This target was HigB-2, a bacterial toxin; HigB toxins belong to toxin-antitoxin systems and cut messenger RNA. The binder was an antibody Fv, with a heavy chain (HC) and a light chain (LC). Everything below, structures and outcomes alike, was computed: the binding effects are model predictions, not experimental findings.

Target sequence: MALYTFIELPPFESLRDELFDDQGYSELQYHLLEHPESGVVIPGTGGCRKLRWSVNGKGKRGGARVIYFLRLAQGHIVMIAAYGKGERDDLPRSWLKRIKEAYEHEQNQKSR
Starting binder: VH: QVQLQQSDAELVKPGASVKISCKASGYTFTNAKIHWVKQKPEQGLEWIGYISLEKGETKYNEKFKGKATLTADKSSSTAYMQLNSLTSEDSAVYFCKMFKGGYWGQGTTLTVSS VL: DIVMTQSQKFMSTSLGNRVSVTCKASQNIMRVLAWFQQKPGQSPKTLIYSASKRHSGVPDRFTGSGSGTDFTLTINNVQSEDLAEYFCQQSMSYPYTFGGGTKLEIK

The predicted pose of the binder on its target:
Amino acid sequence: MALYTFIELPPFESLRDELFDDQGYSELQYHLLEHPESGVVIPGTGGCRKLRWSVNGKGKRGGARVIYFLRLAQGHIVMIAAYGKGERDDLPRSWLKRIKEAYEHEQNQKSR
Amino acid sequence: QVQLQQSDAELVKPGASVKISCKASGYTFTNAKIHWVKQKPEQGLEWIGYISLEKGETKYNEKFKGKATLTADKSSSTAYMQLNSLTSEDSAVYFCKMFKGGYWGQGTTLTVSS
Amino acid sequence: DIVMTQSQKFMSTSLGNRVSVTCKASQNIMRVLAWFQQKPGQSPKTLIYSASKRHSGVPDRFTGSGSGTDFTLTINNVQSEDLAEYFCQQSMSYPYTFGGGTKLEIK
Repeated sequence: MALYTFIELPPFESLRDELFDDQGYSELQYHLLEHPESGVVIPGTGGCRKLRWSVNGKGKRGGARVIYFLRLAQGHIVMIAAYGKGERDDLPRSWLKRIKEAYEHEQNQKSR
Repeated sequence: QVQLQQSDAELVKPGASVKISCKASGYTFTNAKIHWVKQKPEQGLEWIGYISLEKGETKYNEKFKGKATLTADKSSSTAYMQLNSLTSEDSAVYFCKMFKGGYWGQGTTLTVSS
Repeated sequence: DIVMTQSQKFMSTSLGNRVSVTCKASQNIMRVLAWFQQKPGQSPKTLIYSASKRHSGVPDRFTGSGSGTDFTLTINNVQSEDLAEYFCQQSMSYPYTFGGGTKLEIK
């Protein structure tokens, strides 16, 4: 069984608590551990993925969108952002690409 | 319920180092991060960086690399910030903050005086 | 770095009035913005997170709005205990940055 580390980028950390209680987030993490490539690749982002996910929690609209990317060789699942099904927030593809590139650049410097 | 208790005010001489503590209690997160913020009178707030209590993972504002060193003791849920080579520009109130849930410590006043 | 600008440094109002504190980001930060209240001699307290969500225990007369670059904290029915300085903060990108603050006085 592949073992991954979840890395939460600032937008995800800031938005996560609106959508998930602890159990709901654990269920999402377990799913991604088993099916890391289940999210649909977003064209033009250099590999960011969008996953539709059922939200456990009171008063929620039933679904969430989770944006993430994979660094499989390093065993990382990098969580970028999340938003509710009823929220229209078209994350610009160029912004997602820049966030991913910035993260990878920082990680390459640490490996030196 | 969540509490962040910081160490007492410090009066130190220029060139010295100081270590400020922040003890966290009452939280339920397994991946708690303690952030540090500097506030000078009339100059506002500056983010210094964070440390995760469980993993010891750090992130620094580039402005504070070399000035601040963040450490943690997982067994006591305590974060520490060491400030080196102190000058009068380091005189400020320093807050710890648990980013998750938005809780702030009471602040630690540092006065650097010759 | 993302610059957070609060163009009003001081504001005055009367009890019971509505006041709006504004905050502008130098680039799109979605709704990844928080508002803090700081009374003299105290640590900040979180009022609003994610642009519009009230923190636990915050009266509903405090509301946050906005997304992208322009954000507003609105205080309805201003009370005497609202005498404070108000700061915005973005947590979209490192380094996290704060607005310069808006001091609210009550006549």

Residues were numbered sequentially along each chain shown. The site on the target combined a helix running from P10 to E18, a strand pair around A81 and Y83, a loop from E87 to P92, and a helix from W95 to E106. It therefore offered two kinds of surface: nonpolar patches (P10, P11, L15, L91, W95) and charged ones, mostly acidic (E13, D17, E18, E87, E106) but with basic R16 and R88 among them.

In the starting model, the heavy chain supplied lysines to the acidic residues, including K59 to E106, while F99 packed against E13 and S14. The light chain covered the prolines, L15 and W95. This starting design was the first reference.

## Mutant 1: HC K100P and LC M92Y

HC K100, in CDR-H3, made a salt bridge with target D17 and sat near like-charged R16. LC M92, in CDR-L3, packed on target P11 and W95. The changes put a rigid, uncharged proline at the first position and a tyrosine at the second.

Entry for the K100P and M92Y mutant, predicted verdict: a badly impaired binder. The reference stayed. Neither new side chain was placed reliably, so the contacts could not explain the result. One inference is that proline, having no charge, could not replace the pairing with D17.

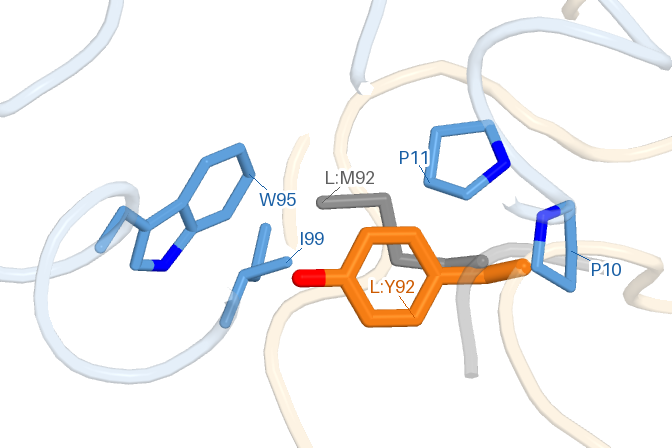
Close-up of LC M92Y, with the old side chain gray, the new one orange and target residues P10, P11, W95 and I99 blue. In every panel, a dashed line is a polar contact in that particular model; some don't hold up in repeat predictions, and the text doesn't count them.

## Mutant 2: HC K33R and LC S91D

HC K33, in CDR-H1, formed a salt bridge with target E13. LC S91, in CDR-L3, hydrogen-bonded to target S14. Arginine kept the positive charge at 33; aspartate brought a negative one to 91.

Under K33R and S91D, the interface was predicted to become much weaker, and the reference stayed. Again the model gave no dependable placement for either residue. Aspartate's charge probably sat poorly near the acidic residues beside S14, but the pair was never separated.

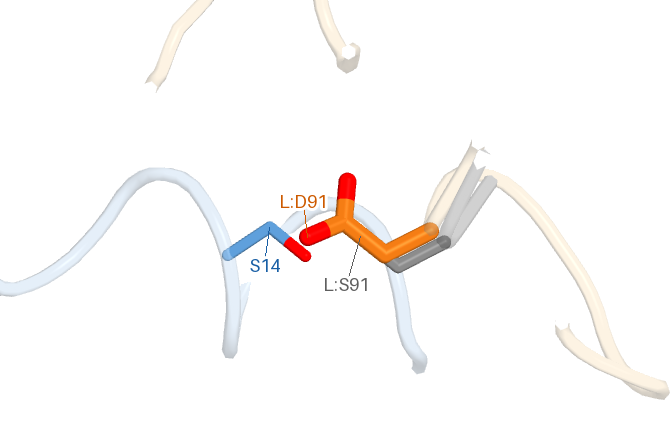
Close-up of LC S91D laid onto the earlier design's pose, with target residue S14.

## Mutant 3: HC K100T and LC Y96H

HC K100 still held its salt bridge with target D17. LC Y96, in CDR-L3, packed on target P10. Threonine was shorter and neutral; histidine kept a ring but was more polar.

Predicted flag on K100T and Y96H: possible affinity loss. The reference stayed. T100 made only slight contact with E13, S14 and D17, and H96 only grazed P10. The likely reason is that threonine could not form a salt bridge with D17, though H96 may have contributed.

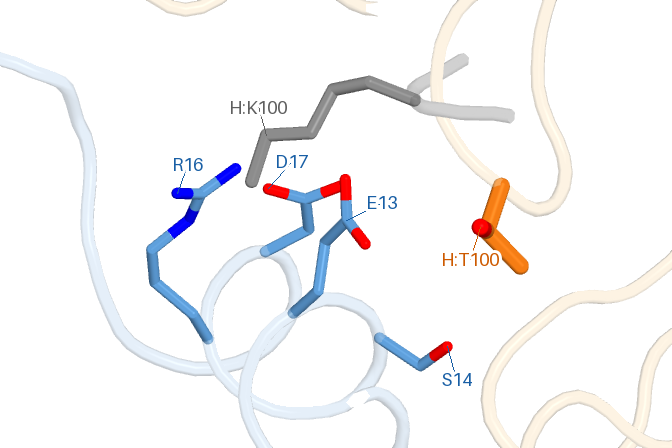
Close-up of HC K100T with target residues E13, S14, R16 and D17.

## Mutant 4: LC M30W and LC S93W

LC M30, in CDR-L1, packed on target L91 alone. LC S93, in CDR-L3, had only a slight contact with target P10. Both changes introduced tryptophan, the largest aromatic side chain.

In our computational screen, M30W with S93W was predicted to strengthen binding, and this mutant became the reference. W30 packed on L15, A81, Y83, D90 and L91, while W93 packed on L9, P10 and I99. The likely gain was the wide nonpolar surface the two rings covered; their separate shares were unknown.

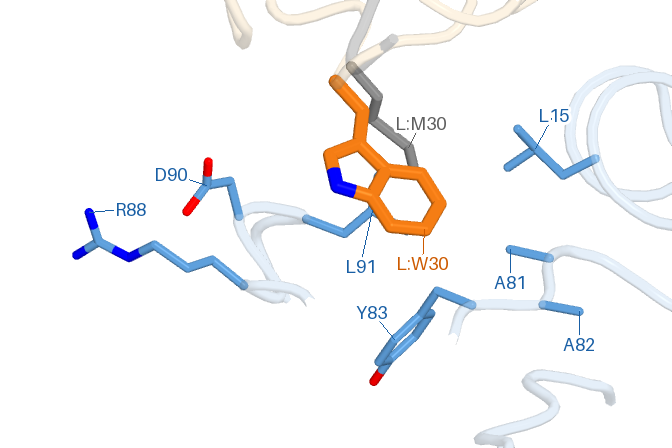
Close-up of LC M30W with target residues L15, A81, A82, Y83, R88, D90 and L91.

## Mutant 5: HC K100H and LC W30T

HC K100 paired with target D17 near R16, and LC W30 had its broad packing around L15, Y83 and L91. Histidine replaced the lysine, and small, polar threonine replaced the tryptophan.

Entry for the K100H and W30T mutant, predicted verdict: an equivalent binder. The reference was kept. H100 packed on E13, R16 and D17 and hydrogen-bonded to R16 and D17; T30 retained only L91. Histidine's polar contacts may have offset the lost packing, though the pairing hid each effect.

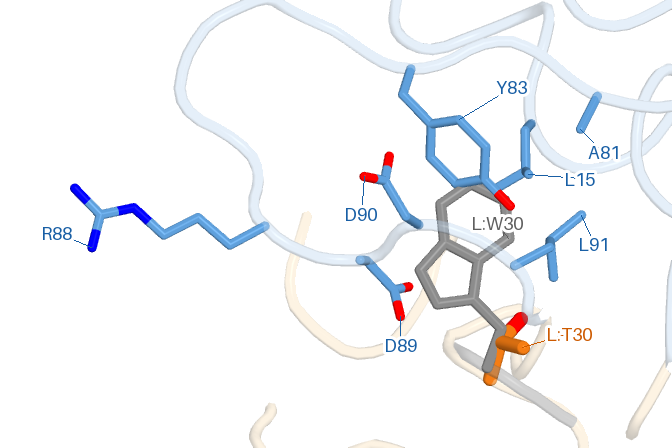
Close-up of LC W30T with target residues L15, A81, Y83, R88, D89, D90 and L91.

## Mutant 6: HC K100L and LC R31N

HC K100 again faced target D17. LC R31, in CDR-L1, made salt bridges with target E18 and E87. Both changes removed a positive charge.

Under K100L and R31N, the interface was predicted to become weaker, and the reference stayed. L100 packed on D17, while N31 moved to R88, packing and hydrogen-bonding there. The hydrogen bond from LC S50 to E18 was lost, although LC Y96 gained one to E13. The likely reason is that leucine could not pair with the charge on D17.

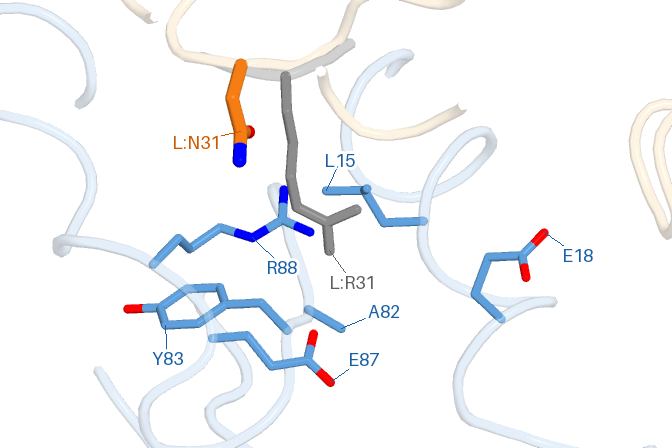
Close-up of LC R31N with target residues L15, E18, A82, Y83, E87 and R88.

## Mutant 7: LC W30I and LC W93S

The reference's two tryptophans were changed together. W30 packed on target L15, A81, Y83, D90 and L91; W93 packed on L9, P10 and I99. Isoleucine was nonpolar but smaller, and serine was small and polar.

Predicted flag on W30I and W93S: possible affinity loss. The reference stayed. I30 kept only L91, and S93 had no steady contact with the target. Losing both aromatic surfaces at once probably explains the drop, without showing which mattered more.

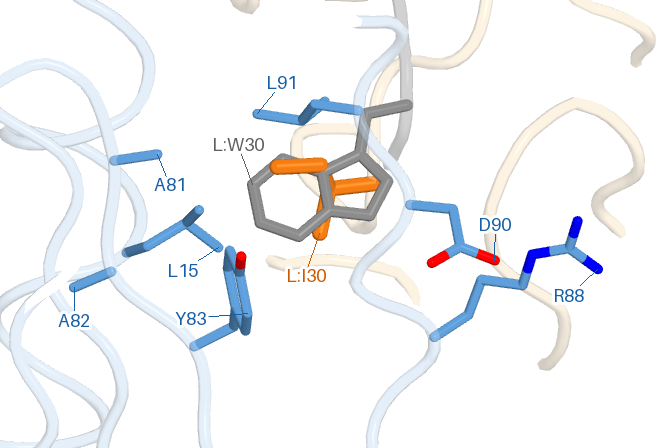
Close-up of LC W30I with target residues L15, A81, A82, Y83, R88, D90 and L91.

## Mutant 8: LC Q27R and LC V32F

Both positions lay in CDR-L1. Q27 only brushed target R98, and V32 packed on target P11. The changes added a positive charge at 27 and an aromatic ring at 32.

In our computational screen, Q27R with V32F was predicted to leave binding unchanged, so the reference was kept. R27 found no steady contact, while F32 packed on P11, L15 and L91. The whole pose shifted, however, and HC K33 lost its salt bridge with E13. That loss may have cancelled the added packing.

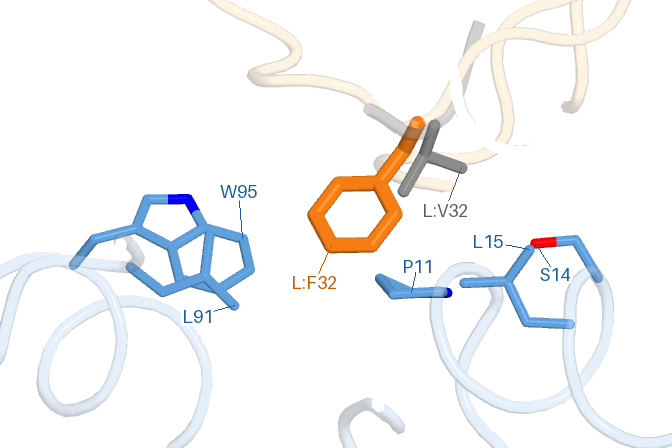
Close-up of LC V32F with target residues P11, S14, L15, L91 and W95.

## Mutant 9: LC V32L and LC Y49F

V32 packed on target P11. LC Y49, a framework residue, lightly touched target E18. Leucine lengthened one nonpolar side chain; phenylalanine removed a hydroxyl from the other.

Entry for the V32L and Y49F mutant, predicted verdict: an equivalent binder. The reference was kept. L32 packed on P11 and L15, and F49 packed on E18, but LC M92 exchanged P11 for L91. Both changes were chemically mild, which probably explains the small effect.

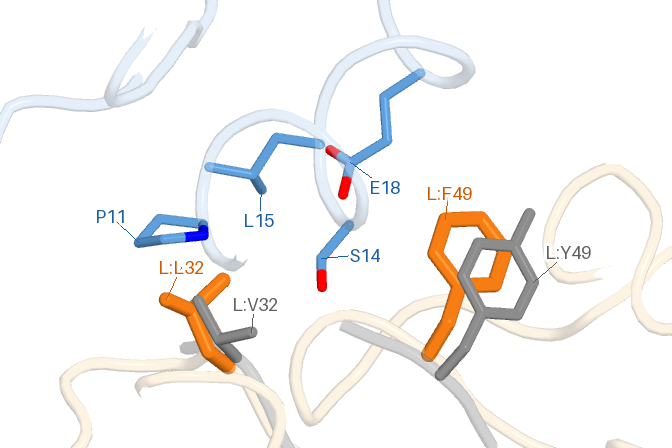
Close-up of LC V32L and LC Y49F with target residues P11, S14, L15 and E18.

## Mutant 10: LC R31N and LC M92Y

R31 held salt bridges with target E18 and E87, and M92 packed on target P11 and W95. Both replacements had appeared before, each with a different partner.

Under R31N and M92Y, the interface was predicted to become weaker, and the reference stayed. N31 packed only on R88. Y92 packed on and hydrogen-bonded to W95 but lost P11. Asparagine probably offered too little, having neither arginine's charge nor much nonpolar surface.

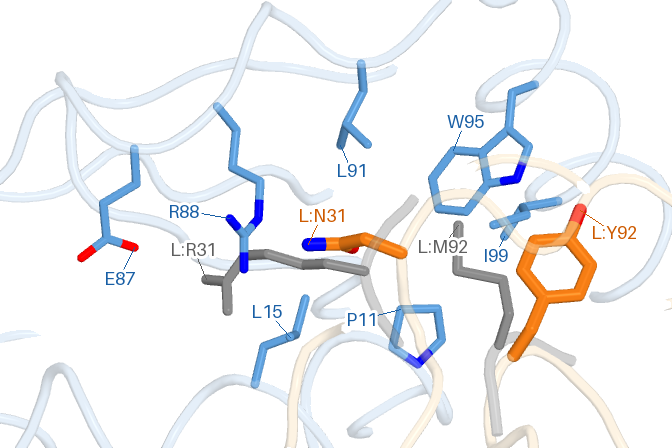
Close-up of LC M92Y and LC R31N with target residues P11, L15, E87, R88, L91, W95 and I99.

## Mutant 11: LC V32L and LC S91F

V32 packed on target P11, and S91 hydrogen-bonded to target S14. Leucine returned at 32, this time beside a bulky aromatic at 91.

Predicted flag on V32L and S91F: a possible no-op for affinity. The reference was kept. L32 packed on P11 and L15, and the bond to S14 now came from the backbone of F91. Keeping a link to S14 may have helped offset the loss of serine's hydroxyl.

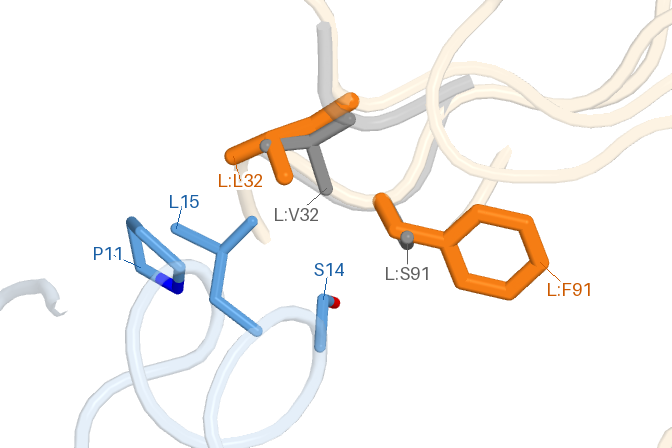
Close-up of LC V32L and LC S91F with target residues P11, S14 and L15.

## Mutant 12: LC R31F and LC Y96F

R31 made salt bridges with target E18 and E87; Y96 packed on target P10. Phenylalanine exchanged charge for an aromatic ring at 31 and simply removed a hydroxyl at 96.

In our computational screen, R31F with Y96F was predicted to strengthen binding, and this mutant became the reference. F31 packed on L15 and R88, and F96 stayed on P10. LC W30 also hydrogen-bonded to the backbone of D89. The nonpolar ring against L15 probably repaid the lost charge pairs, but Y96F may have shared in the gain.

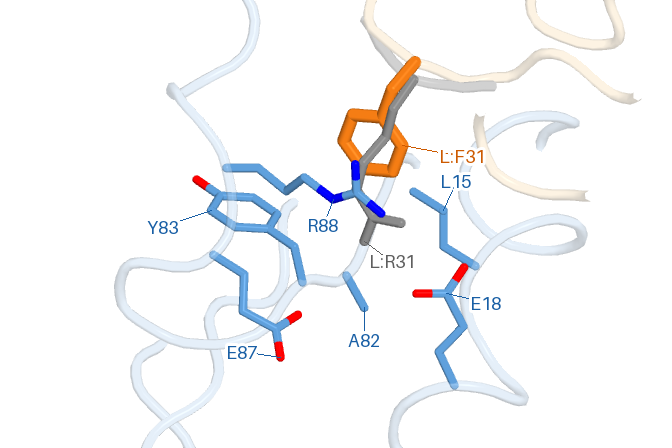
Close-up of LC R31F with target residues L15, E18, A82, Y83, E87 and R88.

## Mutant 13: HC K100W and LC S52E

In this reference's pose, HC K100 sat near target R16, without the earlier salt bridge to D17. LC S52, in CDR-L2, barely met target R88. Tryptophan removed one positive charge, and glutamate added a negative one.

Entry for the K100W and S52E mutant, predicted verdict: an impaired binder. The reference stayed. W100 packed on D17, and E52 gained a salt bridge with R88. These contacts looked favorable, so they did not explain the drop; tryptophan's lack of charge beside D17 is a tentative reason.

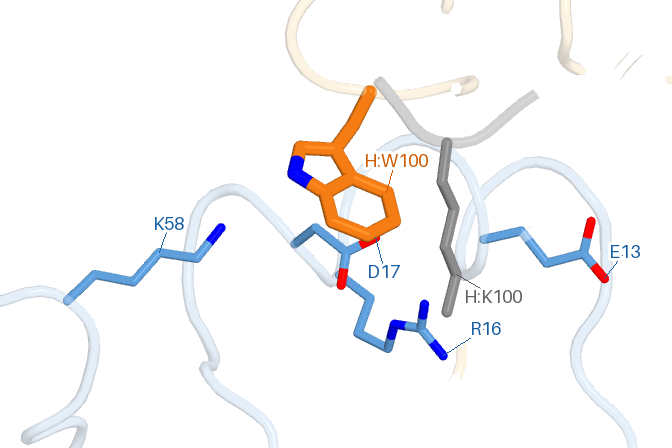
Close-up of HC K100W with target residues E13, R16, D17 and K58.

## Mutant 14: HC N31E and LC S91V

HC N31, in CDR-H1, had no steady contact with the target. LC S91 hydrogen-bonded to target S14. Glutamate added a negative charge at the first position, and valine a small nonpolar group at the second.

Under N31E and S91V, the interface was predicted to become stronger, and this mutant became the reference. E31 still had no steady contact, and V91 lightly touched P10, P11 and S14. Nearby, LC I2 and W93 gained packing on W95, and LC Q27 a hydrogen bond to R98. Valine probably suited the prolines, but the contacts could not settle how the gain was shared.

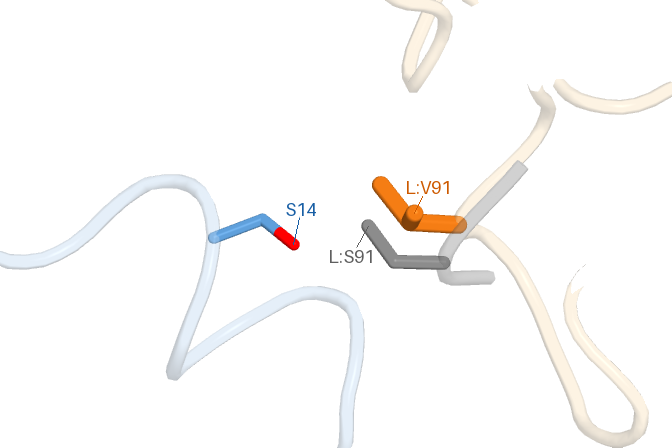
Close-up of LC S91V with target residue S14.

## Mutant 15: LC Y49H and LC F96I

Y49 packed on target E18, and F96 packed on target P10. Histidine was a more polar ring; isoleucine was nonpolar but had no ring.

Predicted flag on Y49H and F96I: possible affinity loss. The reference stayed. H49 kept its packing and added a hydrogen bond to E18, but I96 had no steady contact. Losing the aromatic packing on P10 probably contributed.

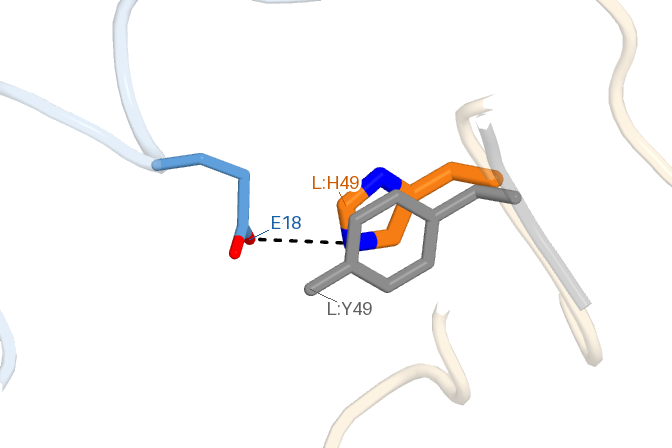
Close-up of LC Y49H with target residue E18.

## The final design

Mutant 14 remained the best design. It was predicted to bind far better than the start, with moderate confidence in its modelled interface.

Final binder: VH: QVQLQQSDAELVKPGASVKISCKASGYTFTEAKIHWVKQKPEQGLEWIGYISLEKGETKYNEKFKGKATLTADKSSSTAYMQLNSLTSEDSAVYFCKMFKGGYWGQGTTLTVSS VL: DIVMTQSQKFMSTSLGNRVSVTCKASQNIWFVLAWFQQKPGQSPKTLIYSASKRHSGVPDRFTGSGSGTDFTLTINNVQSEDLAEYFCQQVMWYPFTFGGGTKLEIK

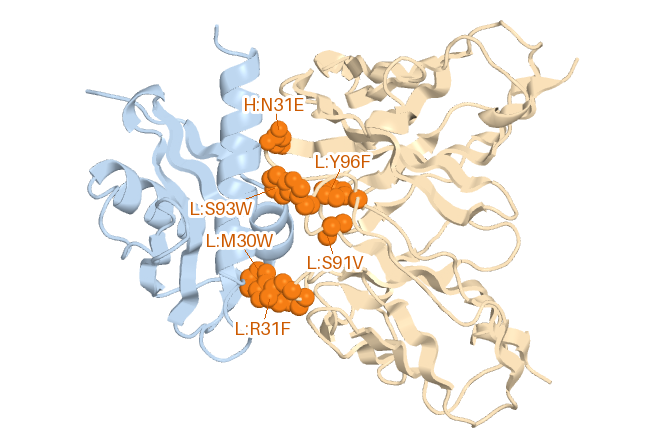
The whole final complex, with the target pale blue, the binder pale orange and the side chains that differ from the start shown as orange spheres.

## What this target wants from a binder

The predictions favored a light chain that lays aromatic surface over the target's nonpolar patches. LC 30 and 93 did well as a tryptophan pair, and losing both was unfavorable. W30 alone was less clearly essential, since threonine there ranked level alongside HC K100H. At LC 31, phenylalanine was favored with Y96F, while asparagine did poorly in both its pairings. LC 96 appeared to want an aromatic ring on P10, preferably phenylalanine; histidine and isoleucine fell in mixed pairs.

LC 92 favored methionine against P11 and W95, as tyrosine ranked lower twice. LC 32 tolerated valine, leucine or phenylalanine. LC 91 accepted small or nonpolar side chains, with valine in the best design, and aspartate is best avoided.

On the heavy chain, position 100 favored lysine, with histidine a possible substitute. Proline, threonine, leucine and tryptophan all ranked lower there, always with a partner change. K33 facing E13 and K59 facing E106 are sensible to keep, although K59 was never varied and K33R was tried only beside S91D. The benefit of HC E31 remains unproven, because it came with S91V and touched nothing steadily.